Our target was an SRPBCC family protein from Actinomycetes, possibly one domain of a larger protein. Its binding site ran from a helical patch, through a loop, and along a beta strand.

Here is the target sequence: MKNRSRSGGAAEVSLGQQTASRTEGTAVPRSFASAVIDAPPSVVWDFVKNFNGTPLYLDLVAESVITDGQSVDLLGCERVITLTDGRVVKETLVARDDIARSLTYHLTEGPFPFSNYYSTMRVTLISDTGGSFVDWSSVYDCDAVDAEANDHLLADQIYGAGLSQIKSRFVPTRTHA

We began with this 76-residue minibinder: MVEQFKSLLRQLKKYFKENGLDEDKMVKRLIKNLEKFLAEEEPSQLKMRNTVELILELVDDPDFKEKIARELAAIN

Predicted complex (target, then binder):
Amino acid sequence: MKNRSRSGGAAEVSLGQQTASRTEGTAVPRSFASAVIDAPPSVVWDFVKNFNGTPLYLDLVAESVITDGQSVDLLGCERVITLTDGRVVKETLVARDDIARSLTYHLTEGPFPFSNYYSTMRVTLISDTGGSFVDWSSVYDCDAVDAEANDHLLADQIYGAGLSQIKSRFVPTRTHA
Amino acid sequence: MVEQFKSLLRQLKKYFKENGLDEDKMVKRLIKNLEKFLAEEEPSQLKMRNTVELILELVDDPDFKEKIARELAAIN
Repeated sequence: MKNRSRSGGAAEVSLGQQTASRTEGTAVPRSFASAVIDAPPSVVWDFVKNFNGTPLYLDLVAESVITDGQSVDLLGCERVITLTDGRVVKETLVARDDIARSLTYHLTEGPFPFSNYYSTMRVTLISDTGGSFVDWSSVYDCDAVDAEANDHLLADQIYGAGLSQIKSRFVPTRTHA
Repeated sequence: MVEQFKSLLRQLKKYFKENGLDEDKMVKRLIKNLEKFLAEEEPSQLKMRNTVELILELVDDPDFKEKIARELAAIN
């Protein structure tokens, strides 16, 4: 059976599939990275939840500004990111849940060959250690010819590299906490 | 306004140097950004304020962080 990854015990709730945005032609890429961070989720989330914080952990970001004097916590606020090569990216905060420790944002303008881009960062308790599992993922549309390059950019150069930098801030060997 | 941000910059640079963080990649980048914005012909308070707020995320000393945050809030 091709479709055996589904946990069948979910009381047919699984029949109401999530509305994952898969276009016909199955060229809707998803990009994903994750890391284990040796710090409590509340501490990690306090750092990660800053929608304007990408300069703190992304080498390709030269600066970020929340426009119009808006709060970084305001749903619908816009960040304008200038990349180190001078290109500009604009994104809006779509959702933030401080209980689930997740935030989601939407790309509204950028120099990338993809569209309908939504991305989520999430911090989850690892109950047996008290540490954090952090994941960063996106959904978007692009032409098939761009899918591999887009995934490398997003998953490896942005999410993976960013999570590595975030992790390094909580490593005990850097300085005492 | 500009003079107040120059004062914040001097205090931040001193703090990071005294704490051995003046060569940290993130610290260097954000300090350079603040210097760049201060040097613009028409400095933007929004850009300078945002940059100081980001730099404060890298400050571990809670008393110093609070001091800078109060001074920042006092800038009109």

The binder met the target with its second and third helices, covering target Pro55 and Leu56 and reaching along the strand from Ala62 to Val65. Plausible as they may sound, all the structures and binding effects that follow were computed, and none was measured. Each design was made from the best one so far, which I'll call the incumbent, and compared with it.

## Design 1: V52I

Binder Val52, in helix 3, had no lasting contact with the target. After V52I, predicted binding was, tentatively, unchanged. Isoleucine found no partner either, which probably explains the tie, although a salt bridge appeared between binder Asp60 and target Arg169. The starting design remained the incumbent.

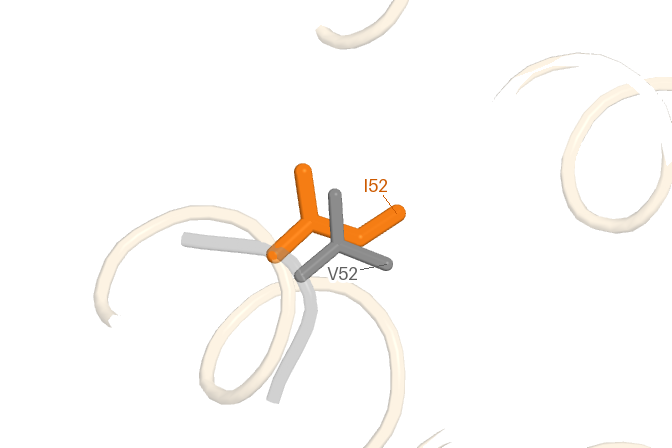
V52I, with the old side chain gray and the new one orange; target residues, blue in the close-ups, are too distant to appear here. The close-ups each come from a single predicted structure, whose polar contacts are dashed; some don't hold up in repeat predictions, and the text doesn't count them.

## Design 2: R29E/N33R

In helix 2, binder Arg29 hydrogen-bonded to the backbone of target Pro55 and Leu58 and formed a salt bridge with Asp59. Binder Asn33 bonded to the backbone of target Ala62. Introduced into the incumbent, R29E/N33R produced a large loss in predicted binding and was dropped.

The binder could no longer be placed reliably on the target. Glutamate cannot donate hydrogen bonds to backbone carbonyls and might repel target Asp59, while arginine might crowd the strand, so either substitution could have been responsible.

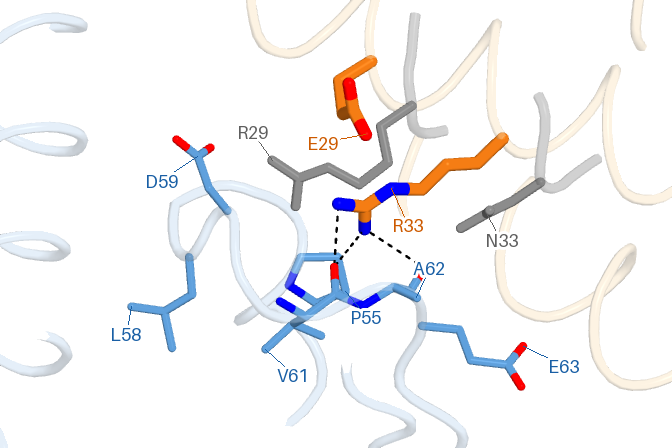
R29E/N33R beside target Pro55, Leu58, Asp59, Ala62 and Glu63.

## Design 3: R29K

Here binder Arg29, with its backbone bonds and salt bridge, was changed alone. The prediction was that R29K might render the binder more potent than the incumbent, and it was carried forward.

Lysine gave up the salt bridge but kept the bonds to target Pro55 and Leu58, added one to the Val61 backbone, and rested against Pro55 and Ala62. Binder Met26 lost touch with target Tyr57. A compact ammonium group probably fitted this cluster of carbonyls better than arginine's broad, flat tip.

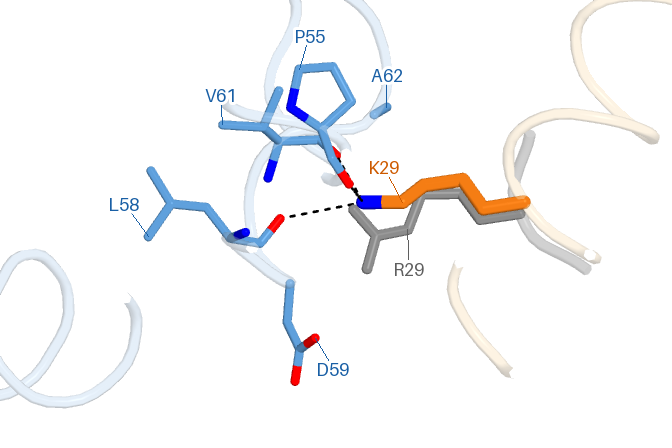
R29K among target Pro55, Leu58, Asp59, Val61 and Ala62.

## Design 4: E57Q/L58F

Binder Glu57 and Leu58, in helix 3, both leaned on target Leu56. E57Q/L58F was computed to be binding-neutral, so the incumbent stayed.

The glutamine hydrogen-bonded to target Asn50, and the phenylalanine touched target Leu56 and Arg169. Other contacts came and went: binder Leu30 reached target Leu56, for example, while binder Leu54 lost its packing. These gains and losses may have cancelled.

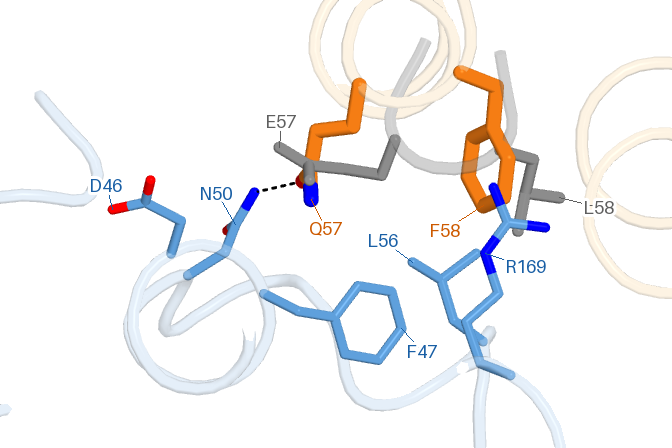
E57Q/L58F with target Phe47, Asn50, Leu56 and Arg169.

## Design 5: N50Q

The binder's own Asn50, in helix 3, lay against target Val65 and hydrogen-bonded to Asn52 and the Ile66 backbone. After N50Q, predicted binding was greatly improved, and this design became the incumbent.

Glutamine kept all those contacts and also packed against target Ile66. Its extra methylene plausibly let the amide reach its partners more comfortably while filling space beside the strand.

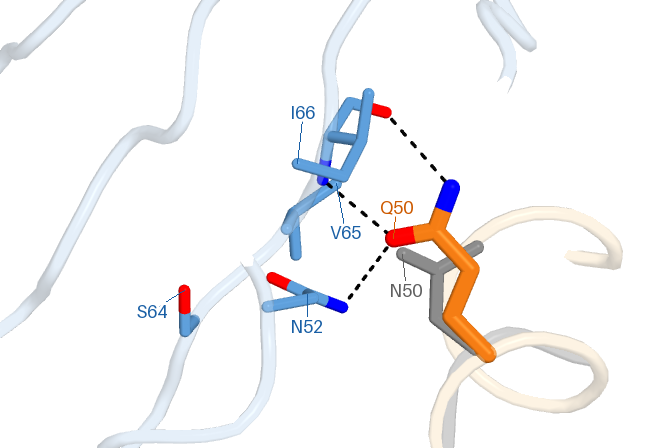
N50Q next to target Asn52, Ser64, Val65 and Ile66.

## Design 6: M26F/L54Q

Binder Met26, in helix 2, touched target Leu56, Tyr57 and Gln165, and binder Leu54, in helix 3, touched target Pro55. Introduced into the incumbent, M26F/L54Q produced a gain in modelled binding, and both substitutions were kept.

Phenylalanine retained methionine's partners and added target Asp59. Glutamine traded nonpolar packing for hydrogen bonds to the backbone of target Asn52 and Ser64. A less flexible hydrophobic group or the new bonds could have helped, and this design alone could not separate them.

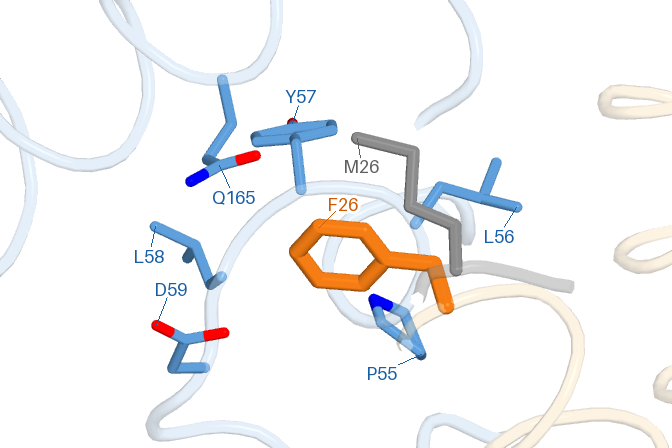
M26F against target Leu56, Tyr57, Asp59 and Gln165.

## Design 7: Q54L

This substitution returned binder Gln54, bonded to target Asn52 and Ser64, to leucine. The prediction was that Q54L might leave the binder about as potent as the incumbent, so glutamine stayed.

Leucine settled against target Pro55 and Leu56, while binder Leu30 lost its contact with that same Leu56. Apparently either chemistry served here. Since undoing L54Q had little effect, M26F probably supplied most of the preceding gain.

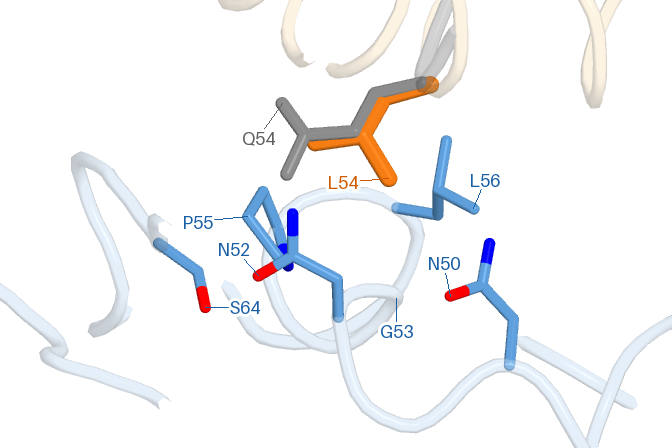
Q54L near target Asn52, Pro55, Leu56 and Ser64.

## Design 8: L58W

Binder Leu58, resting on target Leu56, now became tryptophan. L58W was a large loss for predicted binding and was discarded.

The tryptophan lay against target Arg169, and the whole binder shifted. Despite finding new partners, binder Lys25 lost its salt bridge to target Asp59, and binder Phe26 left target Tyr57 and Gln165. Phenylalanine had been tolerated here alongside E57Q, so the likely problem was tryptophan's greater bulk.

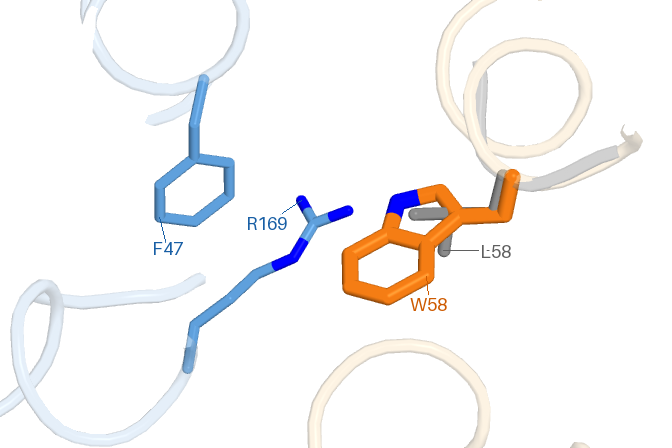
L58W with target Phe47 and Arg169, the old binder superimposed on the new pose.

## Design 9: L46V/K47I

In helix 3, binder Leu46 sat against target Val65, which binder Lys47 only grazed. After L46V/K47I, modelled binding appeared unchanged, and neither substitution was kept.

The valine merely brushed target Gly69, the isoleucine took over the packing on target Val65, and binder Gln50 lost its own contact there. One hydrophobic side chain may simply have stood in for another.

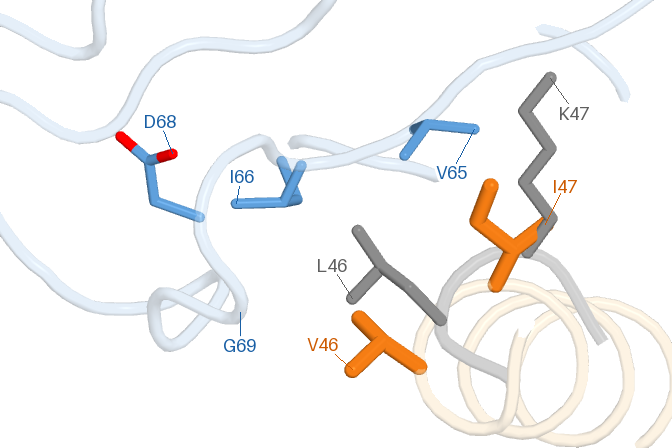
L46V/K47I beside target Val65, Ile66, Asp68 and Gly69.

## Design 10: F26I

Binder Phe26 spanned target Leu56, Tyr57, Asp59 and Gln165. Introduced into the incumbent, F26I produced no net change in expected binding, and phenylalanine remained.

Isoleucine touched only target Leu56, so the ring's wider reach does not readily explain its apparent advantage over methionine. Perhaps what mattered was a fairly rigid hydrophobic group against that leucine.

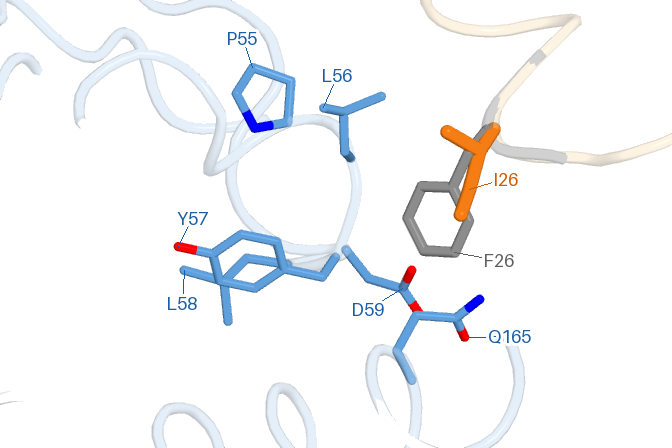
F26I with target Leu56, Tyr57, Asp59 and Gln165.

## Design 11: L46M

Binder Leu46, the neighbour of target Val65, was now changed on its own. By prediction, L46M might leave the binder equally potent, and the incumbent held.

Methionine lay against target Asp68 and Gly69 instead. Together with the valine result, this suggested a forgiving position at the rim of the site.

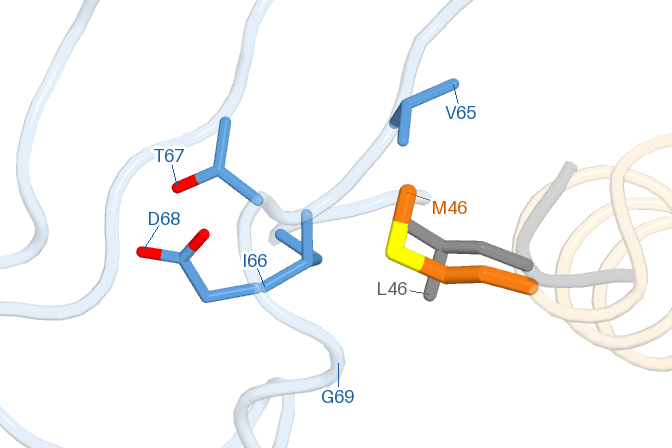
L46M near target Val65, Asp68 and Gly69.

## Design 12: N33K

Back in helix 2, binder Asn33 hydrogen-bonded to the backbone of target Ala62. N33K was a loss for computed binding, so asparagine stayed.

Lysine gave up that bond to lie along target Glu63 and form a salt bridge with it. Binder Lys47 also paired with this glutamate, while binder Lys36 lost its bridge to it. Rearranging salt bridges around one carboxylate probably could not repay the missing backbone bond.

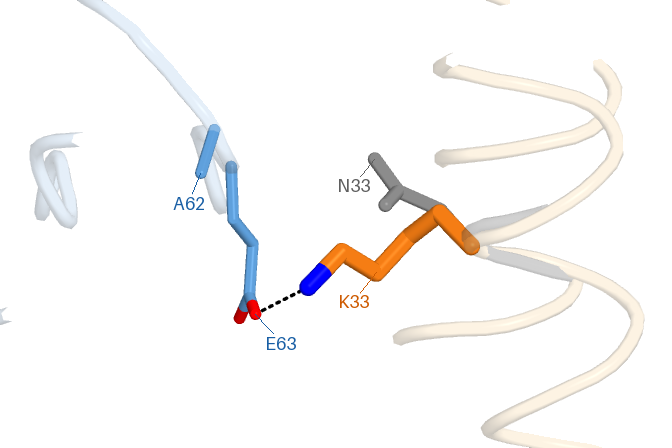
N33K beside target Ala62 and Glu63.

## Design 13: Q50E

Binder Gln50 packed against target Val65 and Ile66 and bonded to Asn52 and the Ile66 backbone. After Q50E, predicted binding was, tentatively, reduced, and the incumbent stood.

Glutamate kept the same partners, and binder Leu46 even gained target Gly69, so the contacts don't explain the loss. One possibility is the cost of partly burying a negative charge at an already acidic site.

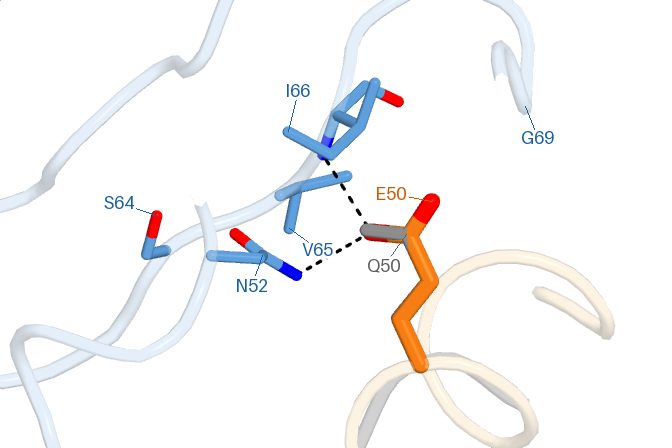
Q50E with target Asn52, Val65, Ile66 and Gly69.

## Design 14: K29W

Binder Lys29 donated hydrogen bonds to the backbone of target Pro55, Leu58 and Val61. Introduced into the incumbent, K29W produced a large loss in modelled binding and was rejected.

Tryptophan rested on target Ala62 and made none of those bonds. A bulky, neutral ring presumably could not replace a positive charge nestled among carbonyls.

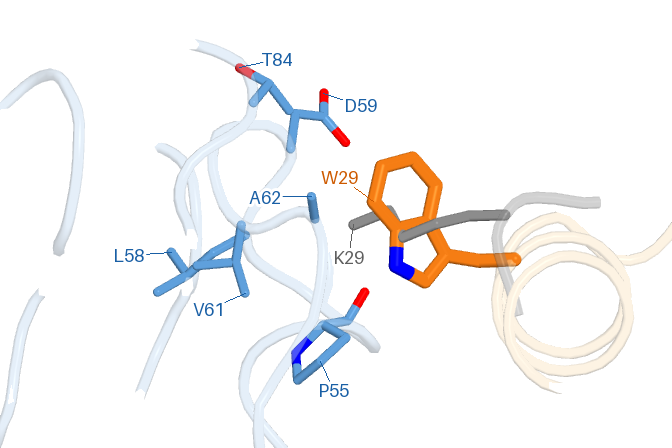
K29W among target Pro55, Leu58, Val61 and Ala62.

## Design 15: N33I

This substitution put a nonpolar side chain where binder Asn33 bonded to the target's Ala62 backbone. The prediction was that N33I might render the binder far less potent than the incumbent, and it was not kept.

Isoleucine only skimmed target Pro55 and Ala62. Binder Lys25 exchanged its salt bridge for a hydrogen bond to target Gln165, and binder Phe26 swapped target Tyr57 and Gln165 for Phe47 and Arg169. As with lysine, the lost backbone bond was a likely cause, here with no salt bridge from the new residue to soften it.

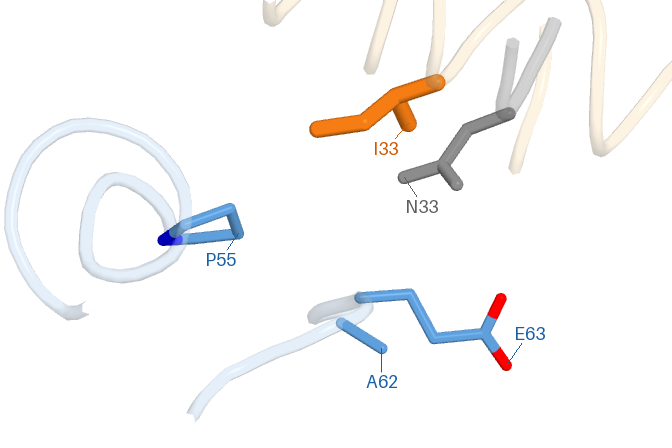
N33I next to target Pro55, Ala62 and Glu63.

## Design 16: Q11R/E57Q

Binder Gln11, in helix 1, had no persistent target partner. Binder Glu57 touched target Leu56 and hydrogen-bonded to target Asn50 and, through its own backbone, to target Arg169. Q11R/E57Q was predicted to be binding-neutral, leaving the incumbent in place.

The new arginine also lacked a steady partner. The glutamine kept target Asn50 and Leu56, lost the Arg169 bond and gained one to the Asp46 backbone, while binder Leu58 reached target Arg169. This looked like an even exchange.

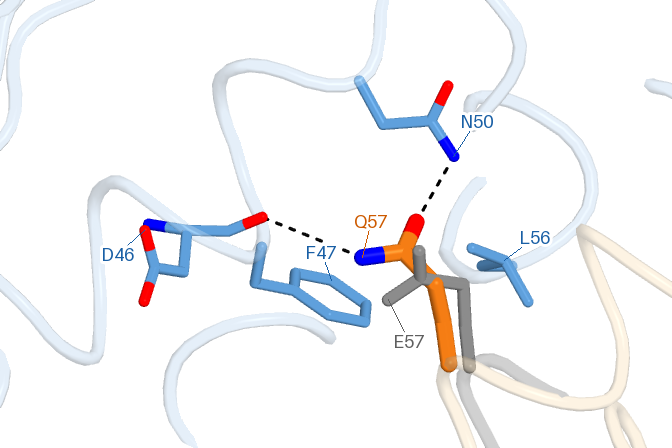
E57Q with target Asp46, Phe47, Asn50 and Leu56.

## What the predictions favored

The best design overall was design 6, which carried M26F/R29K/N50Q/L54Q. It was predicted to bind far better than the start, with a confidently modelled interface.

Here is its sequence: MVEQFKSLLRQLKKYFKENGLDEDKFVKKLIKNLEKFLAEEEPSQLKMRQTVEQILELVDDPDFKEKIARELAAIN

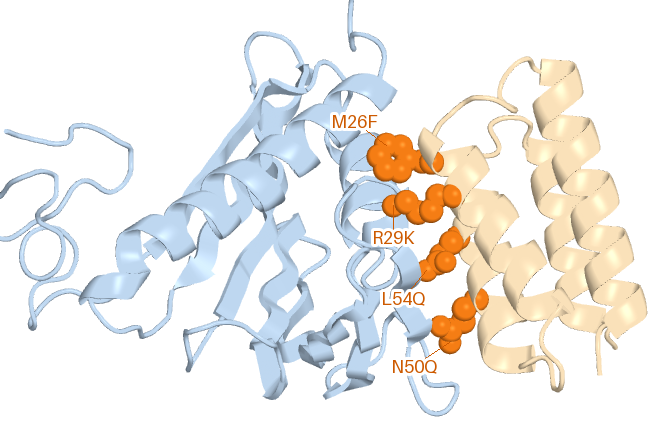
The final complex, with the target pale blue, the binder pale orange and the M26F/R29K/N50Q/L54Q side chains as orange spheres.

So what did this target want? Above all, the predictions favored well-fitted hydrogen-bond donors facing its backbone. That meant lysine at binder position 29 for target Pro55, Leu58 and Val61, asparagine at binder position 33 for target Ala62, and neutral glutamine at binder position 50 for target Ile66 and nearby Asn52.

Around target Leu56, they favored hydrophobic side chains on the binder: phenylalanine or isoleucine at 26, and leucine, or possibly phenylalanine, at 58. Binder Lys25 and Lys36 supplied salt bridges to target Asp59 and Glu63, though neither was varied. Binder positions 46, 47, 54 and 57 tolerated the alternatives tried.

The predictions argued against tryptophan at binder positions 29 and 58, glutamate at 50, lysine or isoleucine at 33, and the R29E/N33R pair. At 29 and 33 especially, they favored keeping the bonds to the target's backbone over trading them for packing or a salt bridge.